Scientist: The target is an NAD(P)-binding domain-containing protein from Pezizomycotina, possibly a single domain of it.

Target sequence: MKSGAGGKGGPERTYAIDRDAAIHFIRAAASTPTVTRFLMISYLASRRSKPAWWSDEAWRAAEEVNTKVLPHYYAAKLAADEVLYAVSKERSGFVGINLRPGSLTLDPAGKVELGKTKHSRGNVSRESVAKVADLLLASEGVKSAWVDLLDGEEDMEQAVQRVVAEGVDAAEGEAIF

Starting minibinder: MSDFEVSVSPDGDTIAAAAATDDGVLEVKVIPRPDGTVTVVLMTDDGSAYALTFRSAADAREFRLRRRR

Colleague: Every structure and binding effect we discuss is a prediction rather than a measurement.

Scientist: Assuming we built a candidate with aspartate 23 to glutamate and arginine 33 to alanine, would it beat the starting binder?

Colleague: Probably not; it is predicted to fall short. In a binder loop, Glu23 forms a salt bridge with target Arg13, which aspartate only rested against. But on the first strand, Ala33 gives up arginine's salt bridge to target Asp134. That loss may outweigh the gain, though neither mutation is tested alone.

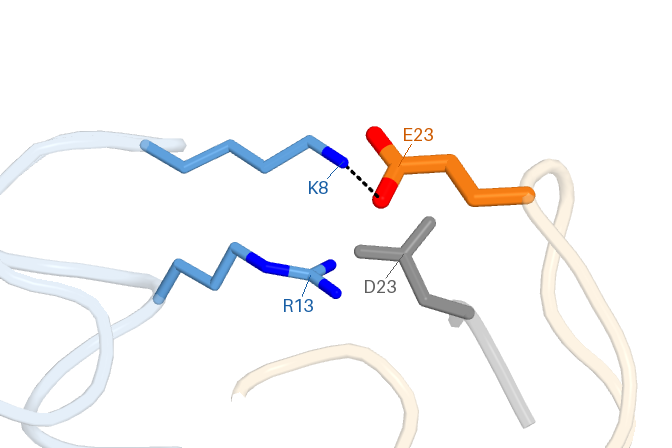
Aspartate 23 to glutamate near target Lys8 and Arg13, with the old binder laid onto the new pose, the old side chain gray, the new one orange and target residues blue. Dashes in these pictures mark polar contacts in a single prediction; the text follows the consensus of the predictions, so the two can differ.

Scientist: Do tyrosine 50 to glutamate and phenylalanine 54 to tyrosine hurt binding?

Colleague: Yes, predicted binding suffers badly, and no reliable pose emerges. Both sit on the binder's third strand. Tyr50 lay against target Ala22, Phe25, Phe38 and Met40, and Phe54 against target Val35. Putting a charge into that greasy patch is the likelier cause, but the added hydroxyl could contribute.

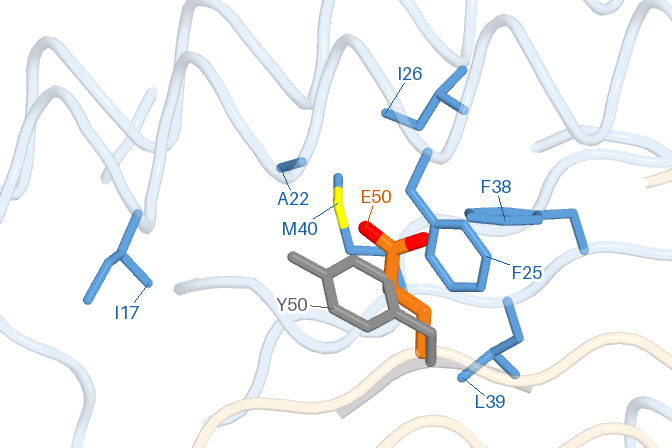
Tyrosine 50 to glutamate, laid onto the earlier pose, near target Ala22, Phe25, Phe38 and Met40.

Scientist: How do alanine 51 to valine and arginine 68 to glutamine change affinity?

Colleague: They probably lower it sharply; the model finds no convincing docked arrangement. Binder Ala51 made a backbone hydrogen bond with target Leu39, helping pair the third strand with a target strand. Binder Arg68, in the last helix, only grazed target His24. Branched valine may crowd the pairing, though I can't separate the two effects.

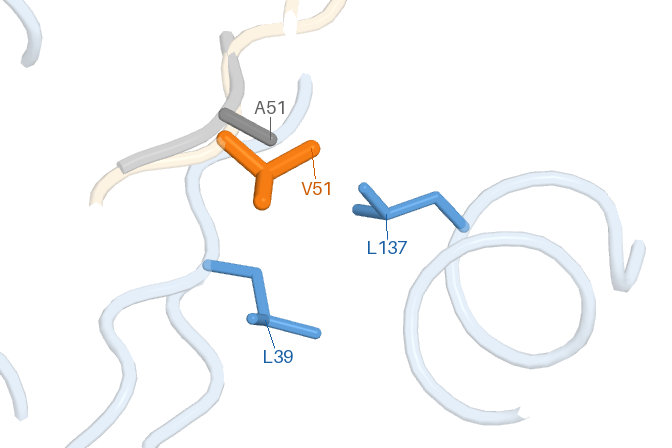
Alanine 51 to valine beside target Leu39 and Leu137.

Scientist: Comment on whether aspartate 22 to leucine with serine 48 to asparagine favours binding.

Colleague: The pair favours predicted binding, and this candidate becomes the incumbent. The binder's loop aspartate had no lasting contact, whereas Leu22 settles against target Ala21 and Phe25. On the third strand, Asn48 keeps serine's hydrogen bond to target Asp18 and adds one to target Lys77, as suits an amide that both donates and accepts. The pose also shifts: the binder's second helix meets target His24, Phe25 and Ala29, while its last helix loses contacts. Any of these could contribute.

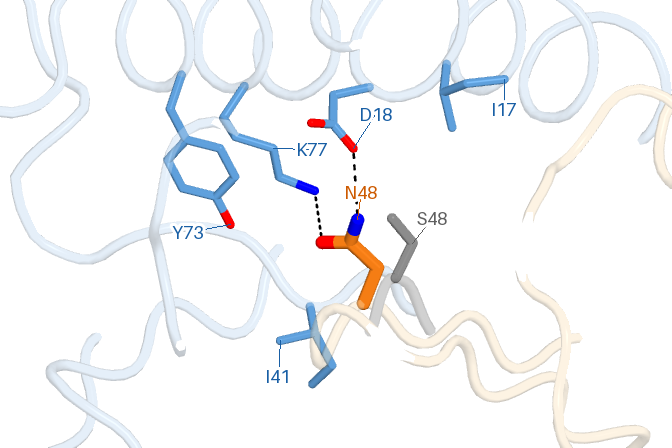
Serine 48 to asparagine near target Asp18 and Lys77.

Scientist: Is the incumbent improved by leucine 42 to phenylalanine and phenylalanine 54 to valine?

Colleague: It appears not; predicted binding worsens. Phe42, on the binder's second strand, touches target Phe25 as leucine did, but binder Ala19 loses its contact with that ring. The smaller Val54 meets target Thr34 instead of Val35. Either crowding near Phe25 or poorer coverage of Val35 could be responsible.

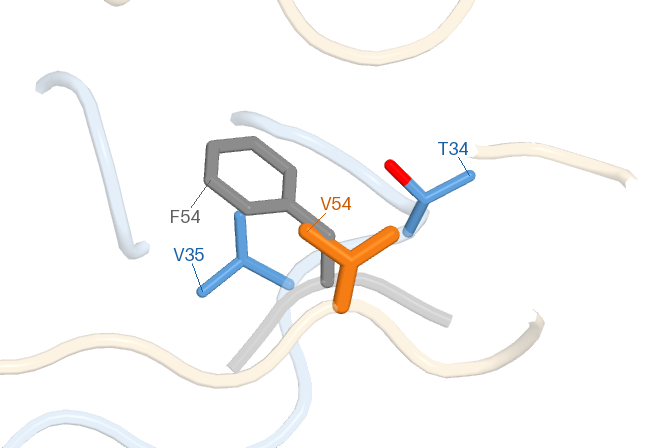
Phenylalanine 54 to valine beside target Thr34 and Val35.

Scientist: Would a candidate with asparagine 48 to arginine and phenylalanine 54 to valine beat the incumbent?

Colleague: Probably not; it is expected to fall far short. Arg48 makes a salt bridge and a backbone hydrogen bond with target Asp18, but trades the hydrogen bond to target Lys77 for simple contact, bringing positive groups together. Val54 again leaves target Val35 for Thr34, and binder Asp23 loses a salt bridge to target Arg13. Adding one charge pair needn't improve the whole interface.

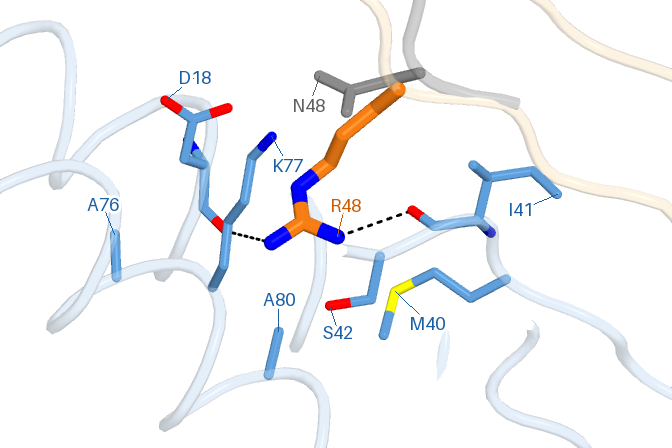
Asparagine 48 to arginine near target Asp18 and Lys77.

Scientist: Does leucine 52 to phenylalanine hurt binding?

Colleague: No, it is predicted to help, giving a new incumbent. This third-strand position touches target Phe25 and Phe38 before and after, so I infer that the larger ring fills the space between those aromatics better. The pose shifts, bringing binder Arg33 against target Ala138 and costing binder Thr53 a hydrogen bond to target Thr36.

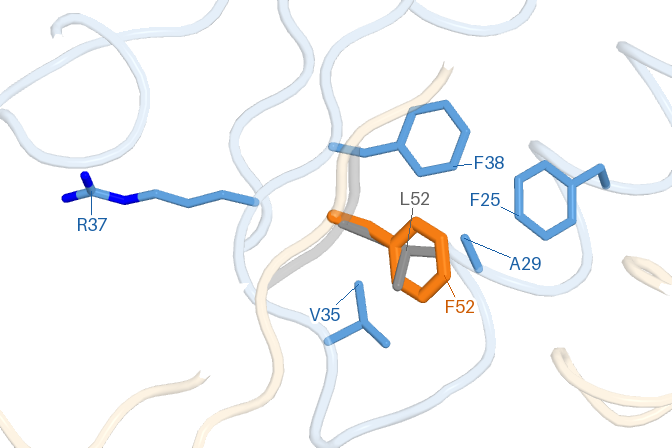
Leucine 52 to phenylalanine near target Phe25 and Phe38.

Scientist: How does phenylalanine 4 to leucine change affinity?

Colleague: It probably leaves it unchanged, so the incumbent stays. Neither side chain, in the binder's first helix, holds a contact with the target. Binder Arg33 slips off target Ala138 at no apparent cost.

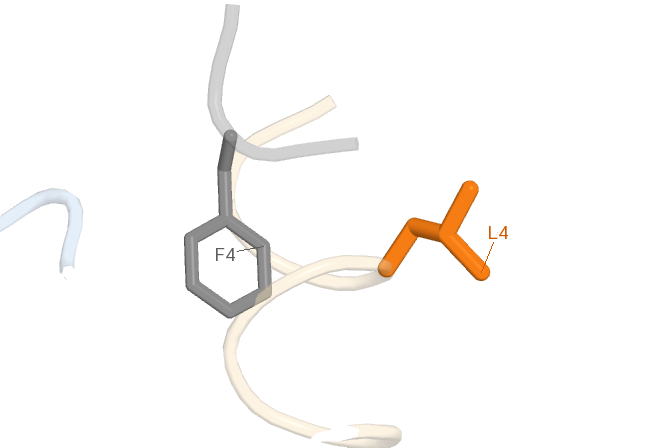
Phenylalanine 4 to leucine, with the old binder laid onto the new pose and no target residue close enough to draw.

Scientist: Do aspartate 45 to glutamate and phenylalanine 54 to tryptophan favour or disfavour binding?

Colleague: They disfavour it in the predictions. Binder Asp45, in a loop, had a salt bridge with target Lys8, which the longer glutamate fails to keep. Trp54 retains target Thr34 and Val35 and also reaches Thr32. The lost bridge may explain the drop, or tryptophan may fit less comfortably despite touching more.

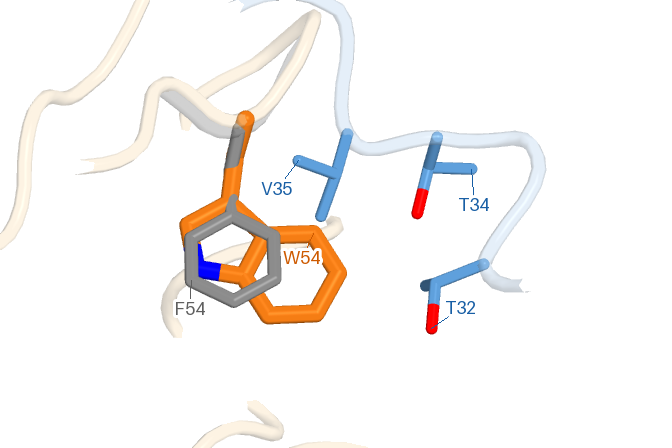
Phenylalanine 54 to tryptophan beside target Thr32, Thr34 and Val35.

Scientist: Is the binder improved by isoleucine 15 to leucine and arginine 33 to glutamate?

Colleague: It appears not; modelled binding is much worse. Leu15, in the binder's second helix, keeps target Phe25 and Ala29 and adds Ala28. Glu33 loses both the bridge to target Asp134 and the contact with Ala138, and binder Tyr50 leaves target Ala22. I suspect the charge reversal, though it isn't isolated.

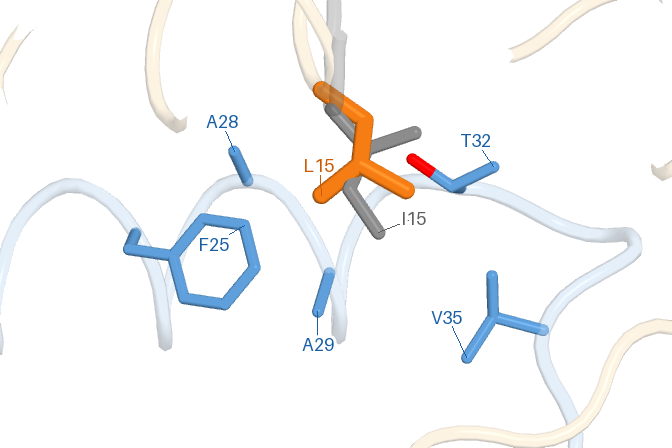
Isoleucine 15 to leucine near target Phe25, Ala28 and Ala29.

Scientist: Suppose arginine 33 to glutamate came with aspartate 3 to tyrosine. Would that candidate beat the incumbent?

Colleague: Probably not; it is predicted to trail far behind. Position 3, in the binder's first helix, stays clear of the target either way. Glu33 puts a negative charge near target Asp134, where arginine formed a bridge, and binder Asn48 loses its hydrogen bond to target Asp18. Every candidate lacking Arg33 has fared worse, which suggests that its positive charge matters.

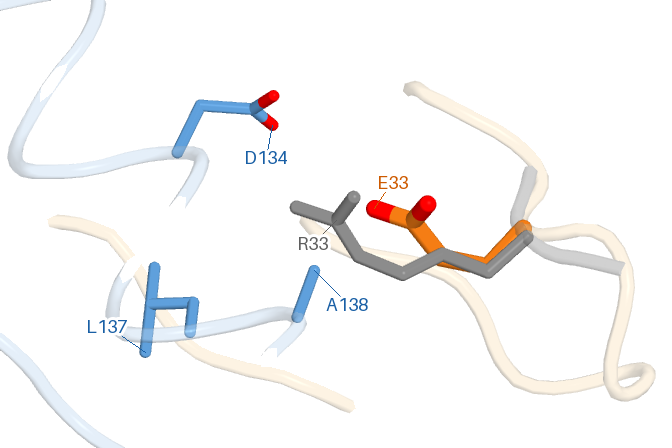
Arginine 33 to glutamate near target Asp134, Leu137 and Ala138.

Scientist: Does phenylalanine 52 to glutamate hurt binding?

Colleague: Yes, severely in the predictions, which no longer place the binder with confidence. Its ring lay against target Phe25 and Phe38. Glutamate would remove that packing and bury a charge among hydrophobic groups, presumably at a high cost in shed water.

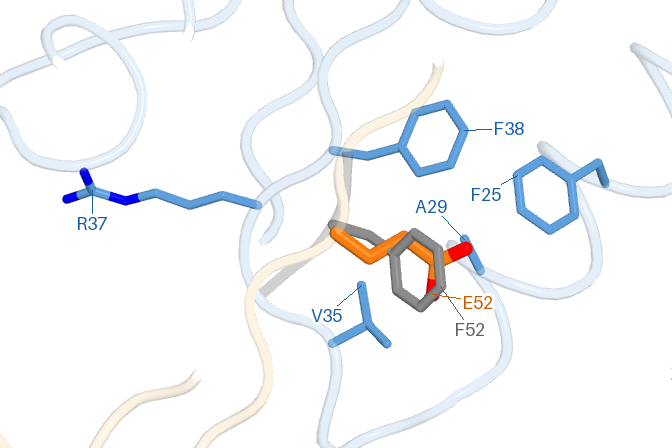
Phenylalanine 52 to glutamate near target Phe25 and Phe38.

Scientist: How does alanine 18 to leucine change affinity?

Colleague: It probably lowers it. Ala18, in the binder's second helix, touched target Phe25; leucine makes no stable contact. The pose shifts, and binder Ile15 and Ala19 also leave Phe25, although binder Thr53 regains its hydrogen bond to target Thr36. The helix seems to need a small side chain here to lie close.

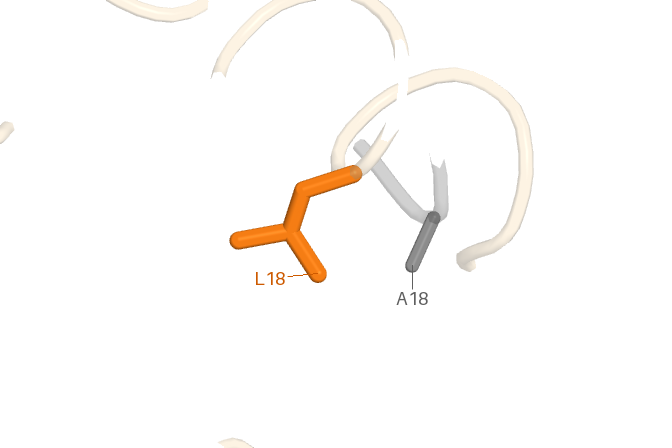
Alanine 18 to leucine, with the old binder laid onto the new pose and no target residue within drawing range.

Scientist: Comment on whether serine 7 to lysine favours or disfavours binding.

Colleague: It is predicted to do neither, and the incumbent stands. Serine, in the binder's first helix, had no persistent contact, while Lys7 gains a hydrogen bond with target Ser31 involving the backbone. Such a bond may gain little over bonding to water.

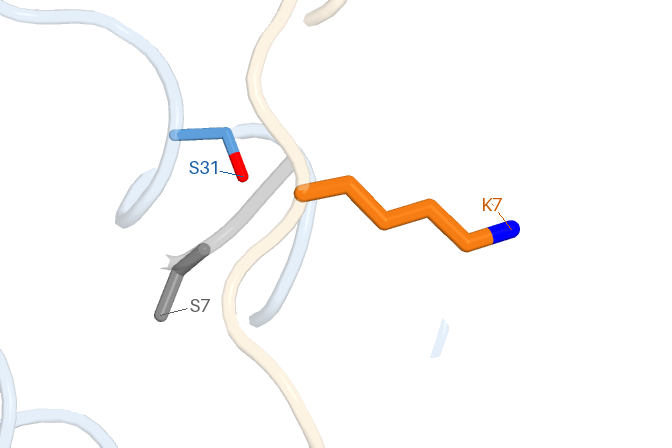
Serine 7 to lysine near target Ser31, with the old binder laid onto the new pose.

Scientist: Is the binder improved by valine 30 to proline and aspartate 46 to serine?

Colleague: It appears so in the predictions, and this candidate takes over as incumbent. The binder's loop residue Asp46 sat near the like charge of target Asp18; neutral Ser46 just brushes target Ala5, Ile17 and Asp18. Relieved repulsion is a plausible reason, even though binder Leu42 leaves target Phe25 and binder Tyr50 leaves target Ala22. Position 30, on the first strand, has no steady target contact with either residue, but proline could act through the fold.

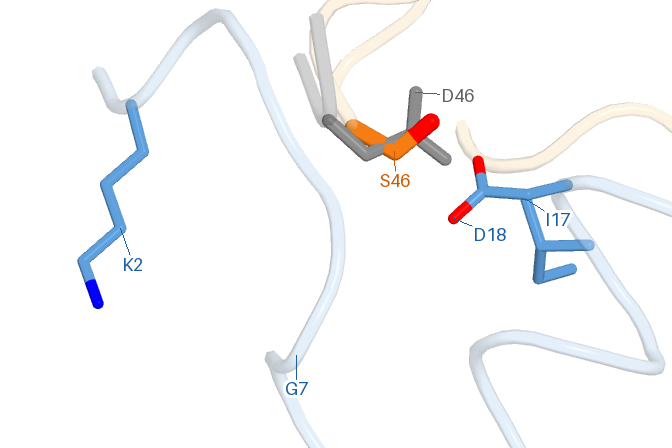
Aspartate 46 to serine near target Ile17 and Asp18.

Scientist: Would a candidate with alanine 19 to glycine and alanine 20 to glycine beat this incumbent?

Colleague: Probably not; its computed binding is far weaker. Binder Ala19 touched target Phe25, Ala20 had no regular partner, and neither glycine holds a contact. Adjacent glycines tend to loosen a helix, which may explain the shifted pose. Binder Val6 leaves target Glu90 and binder Asp13 leaves target His24, and packing regained elsewhere doesn't compensate.

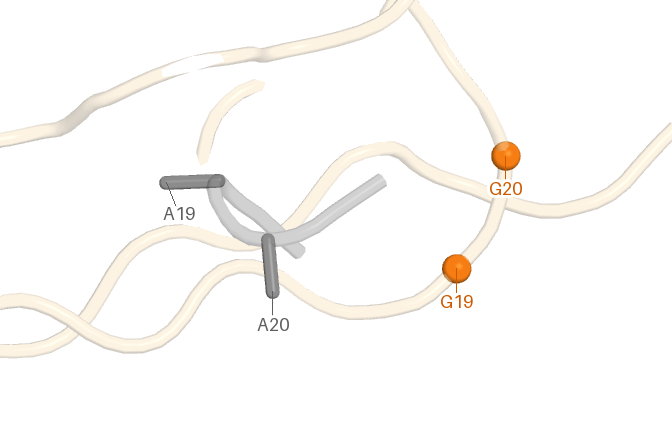
Alanine 19 to glycine and alanine 20 to glycine, with the old binder laid onto the new pose and no target residue near enough to draw.

Scientist: Does phenylalanine 52 to serine hurt binding?

Colleague: Yes, it is predicted to hurt greatly, leaving no dependable pose. Serine is too small and polar to replace the ring against target Phe25 and Phe38. Since it is uncharged, losing hydrophobic bulk here seems damaging even without glutamate's charge.

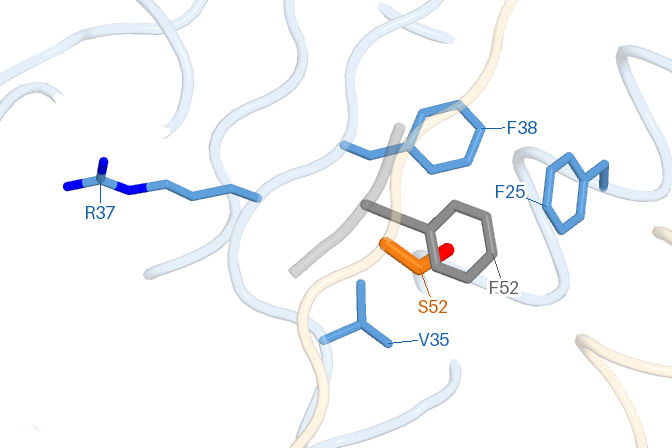
Phenylalanine 52 to serine near target Phe25 and Phe38.

Scientist: How do serine 7 to histidine and leucine 65 to valine change affinity?

Colleague: They probably lower it. In this incumbent, binder Ser7 skims target Arg27, Ser31, Val87 and Glu90, while His7 holds no contact. Position 65, in the binder's last helix, is off the target either way. Binder Val6 and Asp13 lose target Glu90 and His24 respectively, but the contacts don't reveal which mutation causes that.

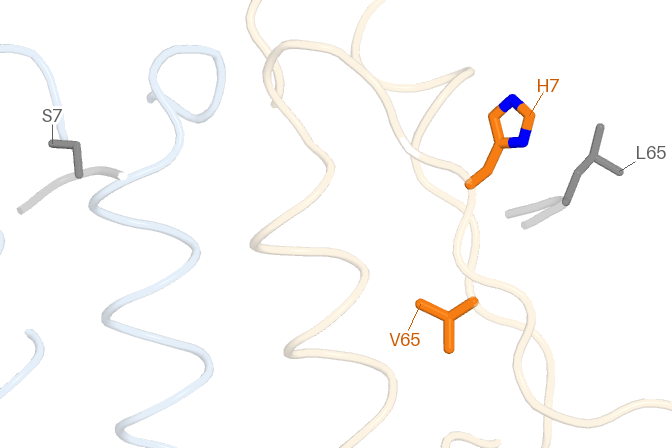
Serine 7 to histidine and leucine 65 to valine, with the old binder laid onto the new pose and no target residue close enough to show.

Scientist: Which design comes out best overall?

Colleague: The one carrying aspartate 22 to leucine, valine 30 to proline, aspartate 46 to serine, serine 48 to asparagine and leucine 52 to phenylalanine. It is predicted to bind far better than the start, with a confidently modelled interface.

Final sequence: MSDFEVSVSPDGDTIAAAAATLDGVLEVKPIPRPDGTVTVVLMTDSGNAYAFTFRSAADAREFRLRRRR

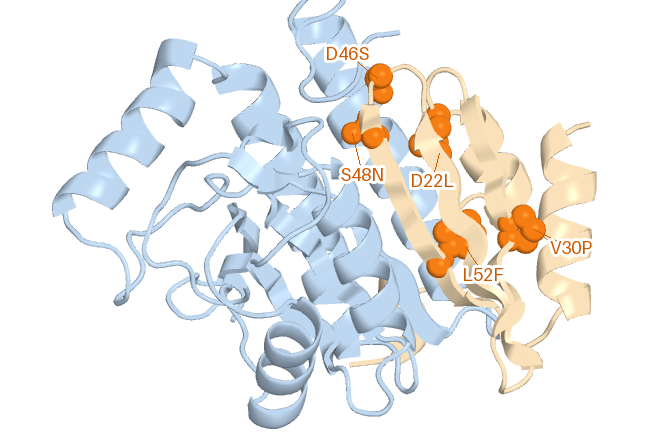
The final complex, with the target pale blue, the binder pale orange and side chains that differ from the start as orange spheres.

Scientist: So what does this target want from a binder?

Colleague: The predictions favour a strand that pairs through its backbone with the target, from Thr34 to Ile41, alongside a hydrophobic cover for target Phe25 and Phe38. On the binder, the clearest preference is phenylalanine at 52, with Tyr50 beside it and Phe54 against target Val35. Ile15, Leu22 and the small Ala18 and Ala19 complete the packing around target Phe25.

At the edges, judging from paired mutations, they favour binder Arg33 opposite target Asp134, Asn48 between target Asp18 and Lys77, and a neutral residue at 46. Binder Asp13 and Asp23 supply partners for target His24 and Arg13.

They argue against charged or small polar residues in the aromatic patch, acids facing target Asp18 or Asp134, extra bulk at binder position 18 and possibly 51, and paired glycines in the second helix.